Designing a minibinder against a Sphingomonadaceae MarR-type protein

The chemical problem at this site is that its greasy patches sit among charged and polar groups. Proline, valine and leucine side chains lie between glutamates, an aspartate and arginines, spread over helices, strands and loops. The target is an HTH marR-type domain-containing protein from Sphingomonadaceae, and the binder is a helical protein of 76 residues.

Target sequence: MLLVTADDRAGRGNPDERPPTFMFDEEAQQGALSHEAEPDHLARGLHIARWCLKARGLRDDMFGPGLFSDPAWDILLDLYIAEAKDEHVQITSLAIAARVPHSTAIRWAGNMTRSGLLERQKDPRDARRIHISLSPRARVLLQEYLEKLSRDGQAPIPILARQSP

Starting binder: PTYAENQIRKFLELALETKNNPKSFRKVMRNGVMWYRRRKKKIDPGISKDFERIAAAYRDISPEVLEQVRRLIRKI

Predicted structure:
Amino acid sequence: MLLVTADDRAGRGNPDERPPTFMFDEEAQQGALSHEAEPDHLARGLHIARWCLKARGLRDDMFGPGLFSDPAWDILLDLYIAEAKDEHVQITSLAIAARVPHSTAIRWAGNMTRSGLLERQKDPRDARRIHISLSPRARVLLQEYLEKLSRDGQAPIPILARQSP
Amino acid sequence: PTYAENQIRKFLELALETKNNPKSFRKVMRNGVMWYRRRKKKIDPGISKDFERIAAAYRDISPEVLEQVRRLIRKI
Repeated sequence: MLLVTADDRAGRGNPDERPPTFMFDEEAQQGALSHEAEPDHLARGLHIARWCLKARGLRDDMFGPGLFSDPAWDILLDLYIAEAKDEHVQITSLAIAARVPHSTAIRWAGNMTRSGLLERQKDPRDARRIHISLSPRARVLLQEYLEKLSRDGQAPIPILARQSP
Repeated sequence: PTYAENQIRKFLELALETKNNPKSFRKVMRNGVMWYRRRKKKIDPGISKDFERIAAAYRDISPEVLEQVRRLIRKI
């Protein structure tokens, strides 16, 4: 399949699939392709992101803190997950998620903001609180990264997204 | 403008930066559309309507789409 399709759909052939799809129409939730597939890609990407954070936390629990450190990656994944839940994230939450001291998390958030990956916004209700979010550029890169992993036939556990027979 | 509206503007600005690379432009716009759908209720209806018009047409990357993008950036 896929496709996409134009058409050669006349041949239908196989039912199992989606309709006709793919035309695209955002408004229509389309027939096409990308429309109906987008929720599946988002769910798989989110599952991969959560799994990565869980695996990295387990690694640190078993081998000891401080031996492995990749705060930037943990911050990116945590923000990706939080955005899927429409949650505001404060900088102190990054310290917890990345398993580093507050000062380290603040420094990485600053470096990542300067690199164009994150954006800061003061909380309108309390100027001492800073909310952190992904920049549009970081969202595009992360989405592409997670989509590549979800389509890779060598992914360790691709079956979770396909377990609904 | 709300946080969500500012993010839409920034997605559109990023799309314009990639306008000469169709593959990148489409990736940016696709990501922006996905982000928008979950936050549509936080965005002014007039901005949403204009964004959805762009979202329906961006894959062709026509001069008309690019002008619609620029116009929406200025509106936000």

All structures and changes in binding described here are predicted, and none is measured. The starting binder lays its first helix across the target's Glu119, Ser133 and Pro136, while its second helix runs past the target's Glu144, Val140 and Glu38 toward Asp86. Each design is built on and compared with the baseline, meaning the best binder so far.

Variant Y3F/R39H is predicted to behave as an improved binder. In the first helix, binder Tyr3 lies against target Gln121 and hydrogen-bonds to Ser133. Phe3 gives up that bond but nestles among the target's His88, Gln121 and Ser133. In the second helix, binder Arg39 bonds to the backbone of target Glu83 and pairs with Asp86, whereas His39 only grazes them. The binder also repositions, bringing its Met34 onto target Gln143. Neither change can take the credit from this design alone, and both enter the baseline.

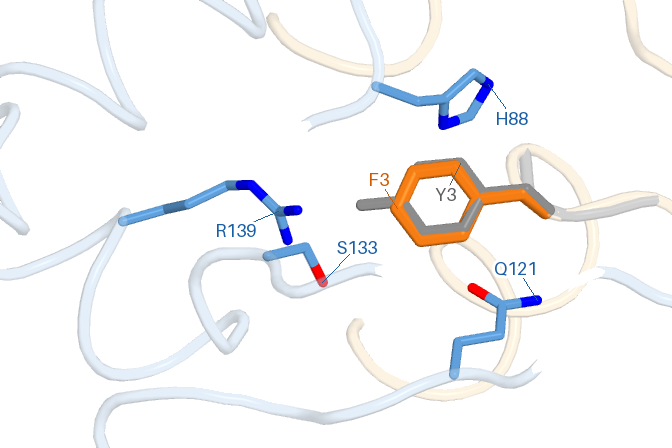
Y3F near target His88, Gln121, Ser133 and Arg139, with the old binder laid onto the new pose; the old side chain is gray, the new one orange and the target's residues blue. These views use one predicted model apiece and draw its polar contacts as dashes; the text goes by what most predictions agree on, which may be fewer bonds.

Carrying N31V, the binder forms a modelled interaction that is stronger than the baseline's. Asn31, in the binder's second helix, touches target Val140, and Val31 reaches Gln143 as well. A small hydrophobic side chain probably suits the neighboring valine better than an amide that must shed water. As the pose adjusts, binder Met34 and Trp35 meet target Leu42, although binder Gln7 loses its bond to target Glu119. Val31 is kept.

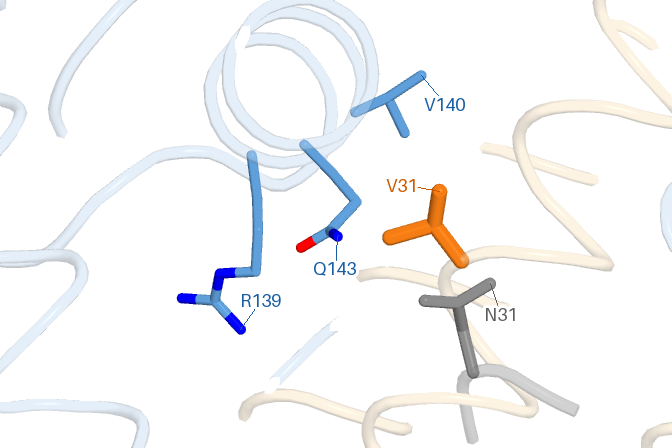
N31V beside target Arg139, Val140 and Gln143.

The binder with A56E is predicted to roughly match the baseline. Position 56 is in the binder's third helix, where neither alanine nor glutamate makes lasting contact with the target. The baseline keeps Ala56.

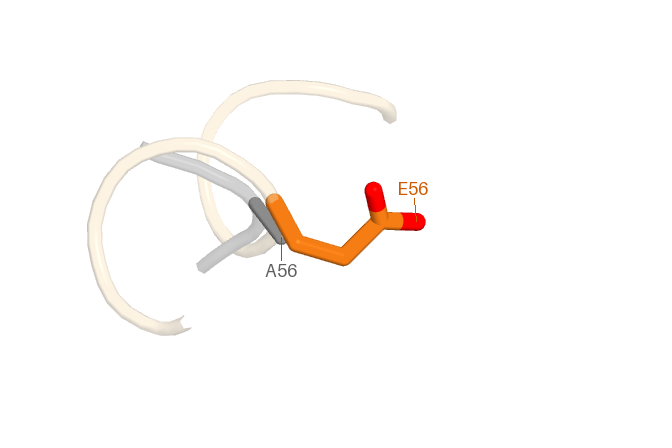
A56E, with no target residue near enough to draw.

Taken together, Q7K/F11Y/R38L appear to favor binding in the prediction. Binder Gln7 leans on and bonds to target Arg139. Lys7 instead forms a salt bridge with the target's Glu119, hydrogen-bonds to Ser133 and the Leu134 backbone, and lies along Pro136, a good chemical match for an amine on a long carbon chain. Binder Tyr11 retains the contact of Phe11 with target Pro136 but leaves Arg139. Binder Leu38 trades the bond from Arg38 to the target's Ala84 backbone for packing on Ala84, and still touches Leu42. In the shifted pose, binder His39 also bonds to target Asp86. The changes cannot be credited separately, and all three join the baseline.

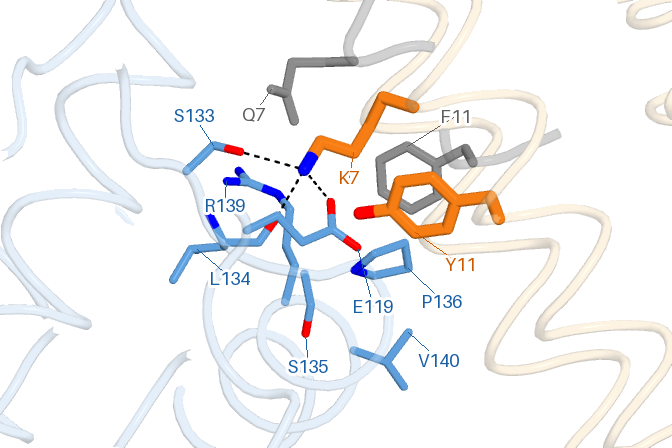
Q7K and F11Y with target Glu119, Ser133, Leu134, Ser135, Pro136, Arg139 and Val140.

What Y11K/K27R/R30E does is sharply reduce predicted binding. In the baseline, binder Tyr11 covers target Pro136, binder Lys27 lies over target Val140 and pairs with Glu144, and binder Arg30 pairs with target Glu147. The variant has no reliable placement, so its contacts cannot be read. Putting a glutamate near Glu147 is a plausible cause, but the other changes may contribute. The baseline stands.

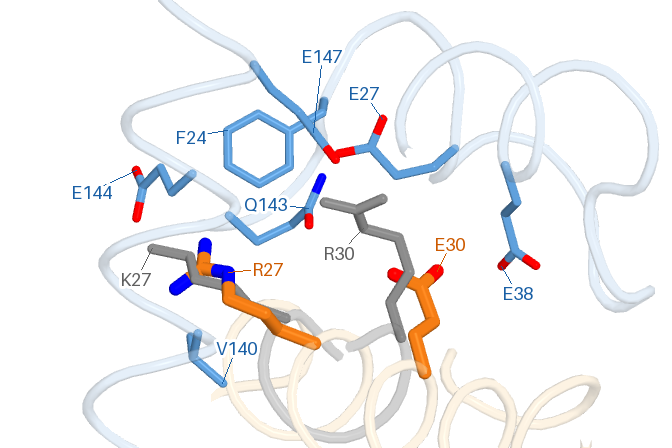
K27R and R30E near target Val140, Glu144 and Glu147, with the variant laid onto the earlier design's pose.

Swap in K42E and the binder is predicted to end up much weaker. Lys42, in the loop after the binder's second helix, rests on target Asp86 and forms a salt bridge with it. With Glu42, no dependable pose emerges. Since this is the only change, the likely explanation is that attraction to Asp86 has become repulsion. Lys42 stays.

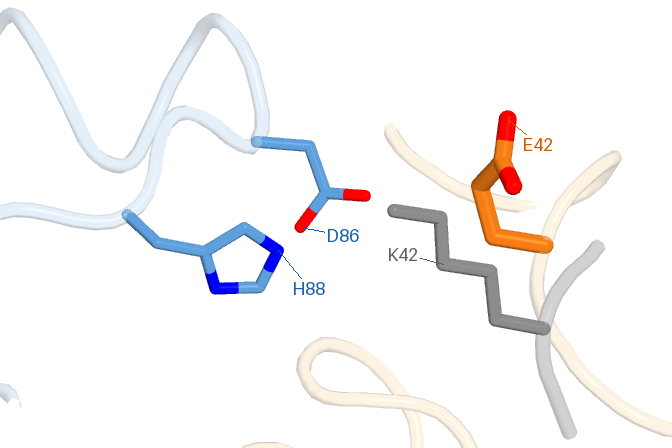
K42E beside target Asp86 and His88.

Variant P22Y/K23R/M34S behaves as a compromised binder in the prediction. Binder position 22 makes no steady contact before or after, and Arg23 loses only the faint brush of Lys23 against target Thr21 and Phe22. Binder Met34, however, spans the target's Glu38, Leu42 and Gln143, while Ser34 offers only a hydrogen bond to Gln143. Binder Leu38 also slips off target Leu42. Lost hydrophobic packing is the likeliest cost, though it is not isolated, and none of the changes is adopted.

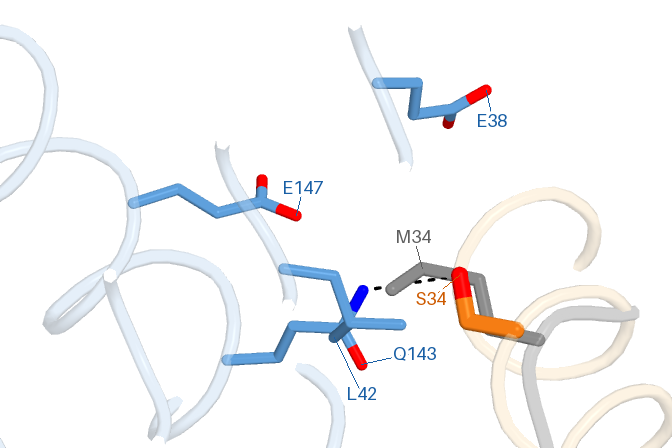
M34S among target Glu38, Leu42, Gln143 and Glu147.

Carrying F3Y, the binder forms a weaker computed interaction than the baseline does. The pose moves, yet binder Tyr3 touches the same target residues as Phe3, namely His88, Gln121 and Ser133. The contacts do not explain the loss, although the hydroxyl may be paying to shed water without gaining a bond. This reversal suggests that Y3F contributed to the earlier gain, and Phe3 remains.

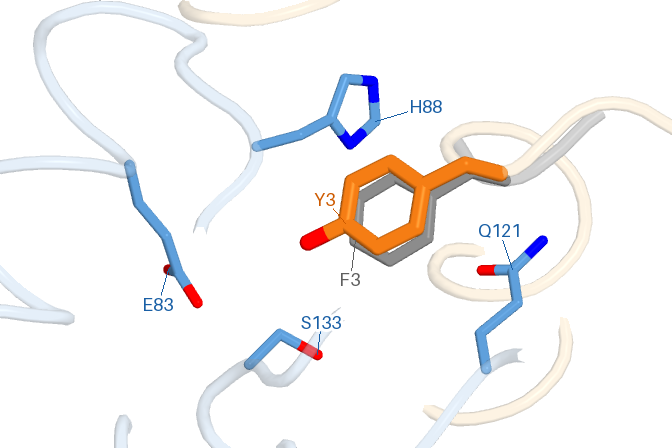
F3Y with target Glu83, His88, Gln121 and Ser133.

The binder with L38Y is expected to underperform the baseline by a wide margin. Binder Tyr38 meets target Leu42 and Ala84 just as Leu38 does, but the pose shifts. The contact partners give no reason for the drop; perhaps a large, rigid ring fits this spot poorly. Leu38 is retained.

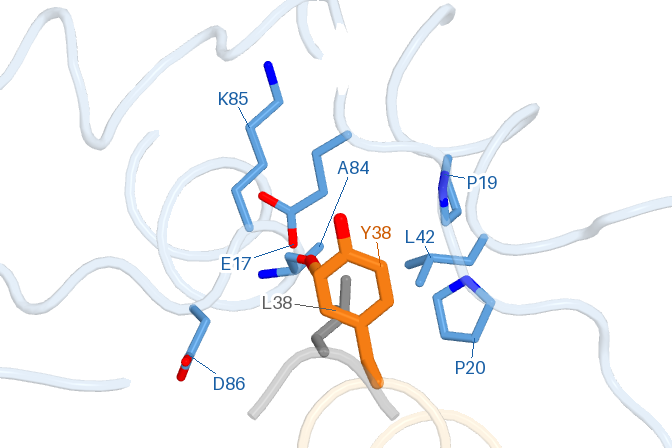
L38Y near target Leu42, Ala84, Lys85 and Asp86.

As a pair, K7L/K10R appear to strongly disfavor predicted binding. Binder Leu7 abandons the polar network of Lys7 with target Glu119, Ser133 and Leu134 and settles against Arg139. Binder Arg10 preserves the salt bridge of Lys10 to target Glu119 and its contact with Pro136. As the binder moves, its His39 also loses the bond to target Asp86. The missing amine at position 7 is the more obvious suspect, but Arg10 is not cleared. Both lysines stay.

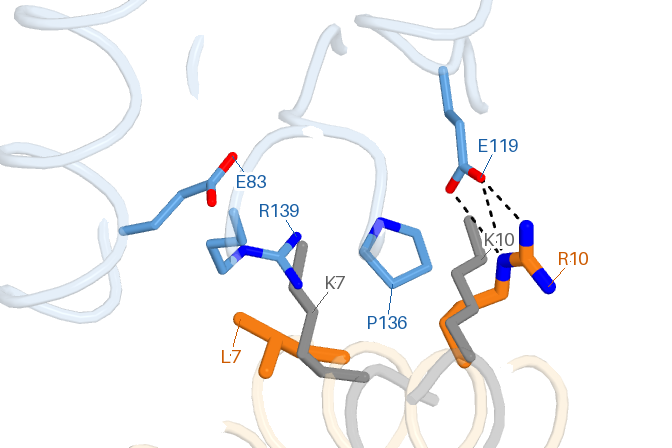
K7L and K10R with target Glu83, Glu119, Pro136 and Arg139, the old binder laid onto the new pose.

What R30N does is reduce modelled binding. Binder Arg30 forms a salt bridge with target Glu147, while the short, neutral Asn30 merely skims the target's Leu33, Glu36 and Ala37 in an altered pose. Losing the charge pair probably accounts for the decline, and the baseline keeps Arg30.

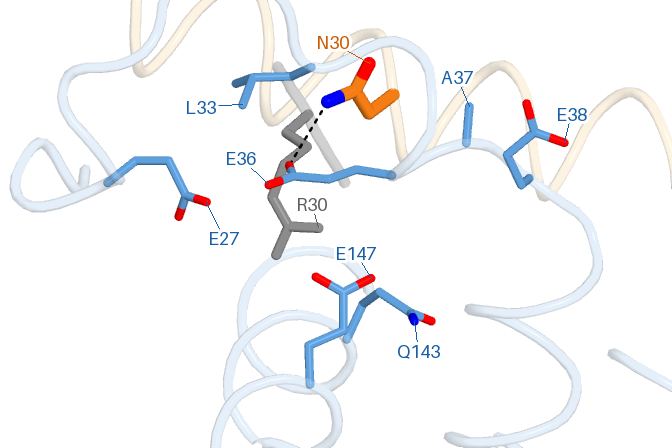
R30N near target Leu33, Glu36, Ala37 and Glu147.

Swap in K7A/P22M/R30K and the prediction is for a far weaker binder. Binder Ala7 holds none of the contacts of Lys7, and Met22, like Pro22, has no steady partner. Binder Lys30 is still positive, yet in the shifted pose it misses target Glu147 and only brushes Ala37. Both helices thus lose a salt bridge, so the blame cannot be divided. The design is set aside.

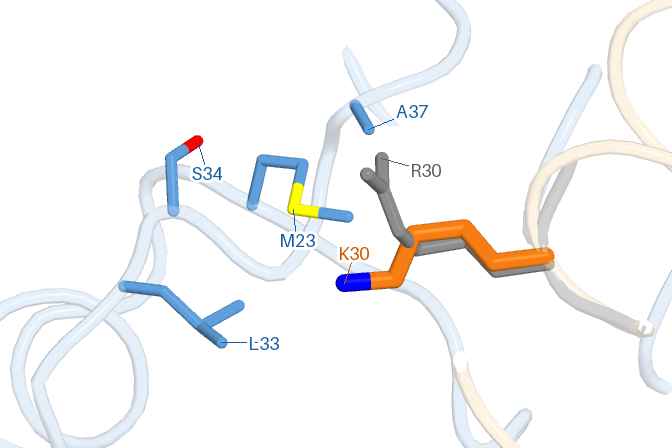
R30K with target Met23, Leu33, Ser34 and Ala37, the old binder laid onto the new pose.

Variant K23R/V33A/L38M is predicted to behave about like the baseline. Binder Arg23 and Ala33 give up only marginal contacts, with target Thr21 and Phe22 and with target Glu38, respectively. Binder Met38 takes over the packing of Leu38 on target Leu42 and Ala84, which suggests that a flexible aliphatic chain is acceptable where tyrosine is not. With no clear gain, the baseline is unchanged.

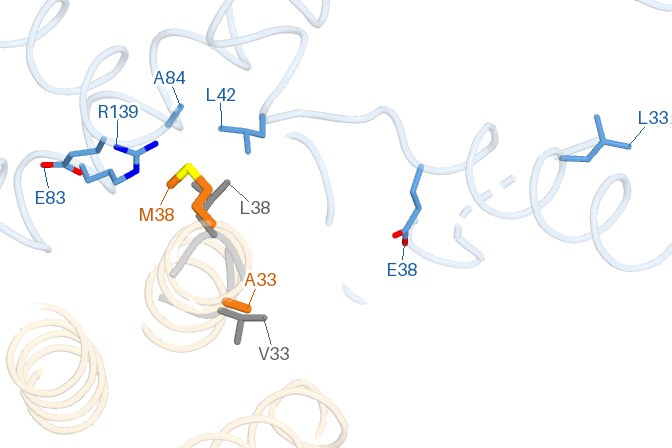
L38M and V33A near target Glu38, Leu42, Glu83 and Ala84.

Carrying K10P, the binder is predicted to interact far more weakly than the baseline. Binder Pro10 still touches target Pro136 but cannot replace the salt bridge of Lys10 to Glu119. Proline also lacks the backbone NH that a helix needs, so it may distort the first helix. Consistent with that, binder Lys7 leaves target Pro136 and ends up near the like charge of Arg139. Lys10 is kept.

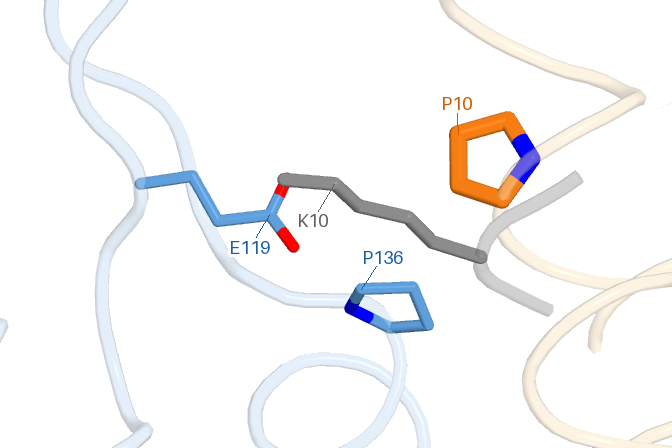
K10P beside target Glu119 and Pro136.

The binder with F3Y/R59P falls far short of the baseline in the prediction. Binder Phe3 sits against target His88, Gln121 and Ser133, while Arg59, in a binder loop, has only a glancing contact with target Glu27. The variant cannot be placed with confidence. F3Y alone costs less, so Pro59 probably adds to the damage, perhaps by constraining the loop. Neither change is carried forward.

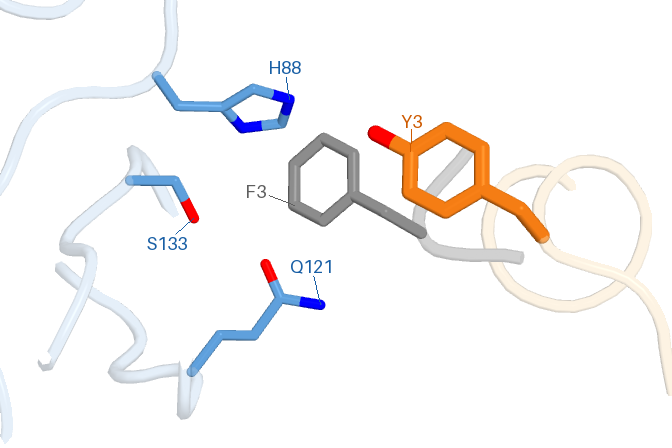
F3Y with target His88, Gln121 and Ser133.

In combination, K10R/L14Q appear to heavily disfavor computed binding. Binder Arg10 reproduces the contacts of Lys10 with target Glu119 and Pro136. Binder Leu14 covers target Pro136 and Arg137, whereas the polar Gln14 reaches only Pro136, and binder Lys7 loses its packing there as the pose shifts. Poorer hydrophobic cover is a reasonable explanation, but both designs containing Arg10 fare badly, so it may share the blame. The baseline holds.

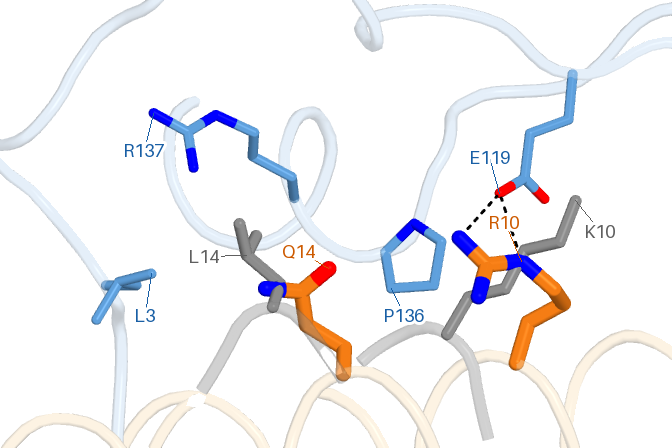
K10R and L14Q with target Leu3, Glu119, Pro136 and Arg137.

What F3Y/Y11K/K27Y does is greatly reduce expected binding. It restores the hydroxyl at binder position 3, removes the binder's ring from target Pro136, and takes away the charge that binder Lys27 presents to target Glu144. No trustworthy pose results, so the individual effects are unknown beyond the earlier cost of F3Y. These changes are dropped.

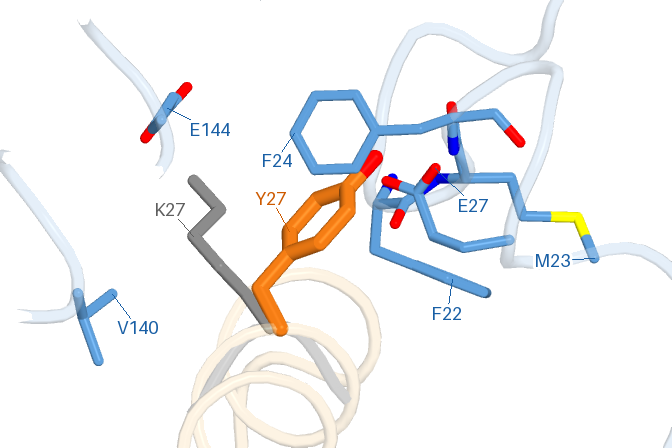
K27Y near target Phe22, Phe24, Val140 and Glu144, with the variant laid onto the earlier design's pose.

The best design overall carries Y3F/Q7K/F11Y/N31V/R38L/R39H. It is predicted to bind far better than the starting binder, with a confidently modelled interface.

Final binder: PTFAENKIRKYLELALETKNNPKSFRKVMRVGVMWYRLHKKKIDPGISKDFERIAAAYRDISPEVLEQVRRLIRKI

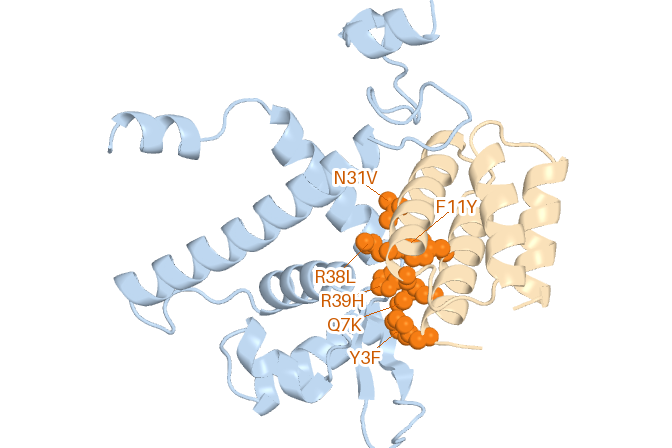
The whole final complex, with the target pale blue, the binder pale orange and the side chains that differ from the start as orange spheres.

For this target, the predictions favor positive side chains facing its acidic groups. Binder Lys7 and Lys10 meet target Glu119, Lys27 meets Glu144, Arg30 meets Glu147, and Lys42 meets Asp86, which also bonds to binder His39. Binder Arg37 pairs with target Glu38 but is untested. Single changes support the choices at positions 10, 30 and 42, while the evidence for 7 and 27 comes from combinations.

Between these charges, the predictions favor well-fitted hydrophobic packing: phenylalanine at binder position 3 by target His88, valine at 31 on target Val140, and leucine or methionine at 38 on target Leu42 and Ala84. With less direct support, they favor a ring at 11 and leucine at 14 over target Pro136, and methionine at 34 by target Leu42. The things to avoid are an acid at 42, a short neutral residue at 30, tyrosine at 3 or 38, and proline at 10. Proline at 59 and arginine at 10 also deserve caution, while positions 23, 33 and 56 appear to tolerate the changes tried.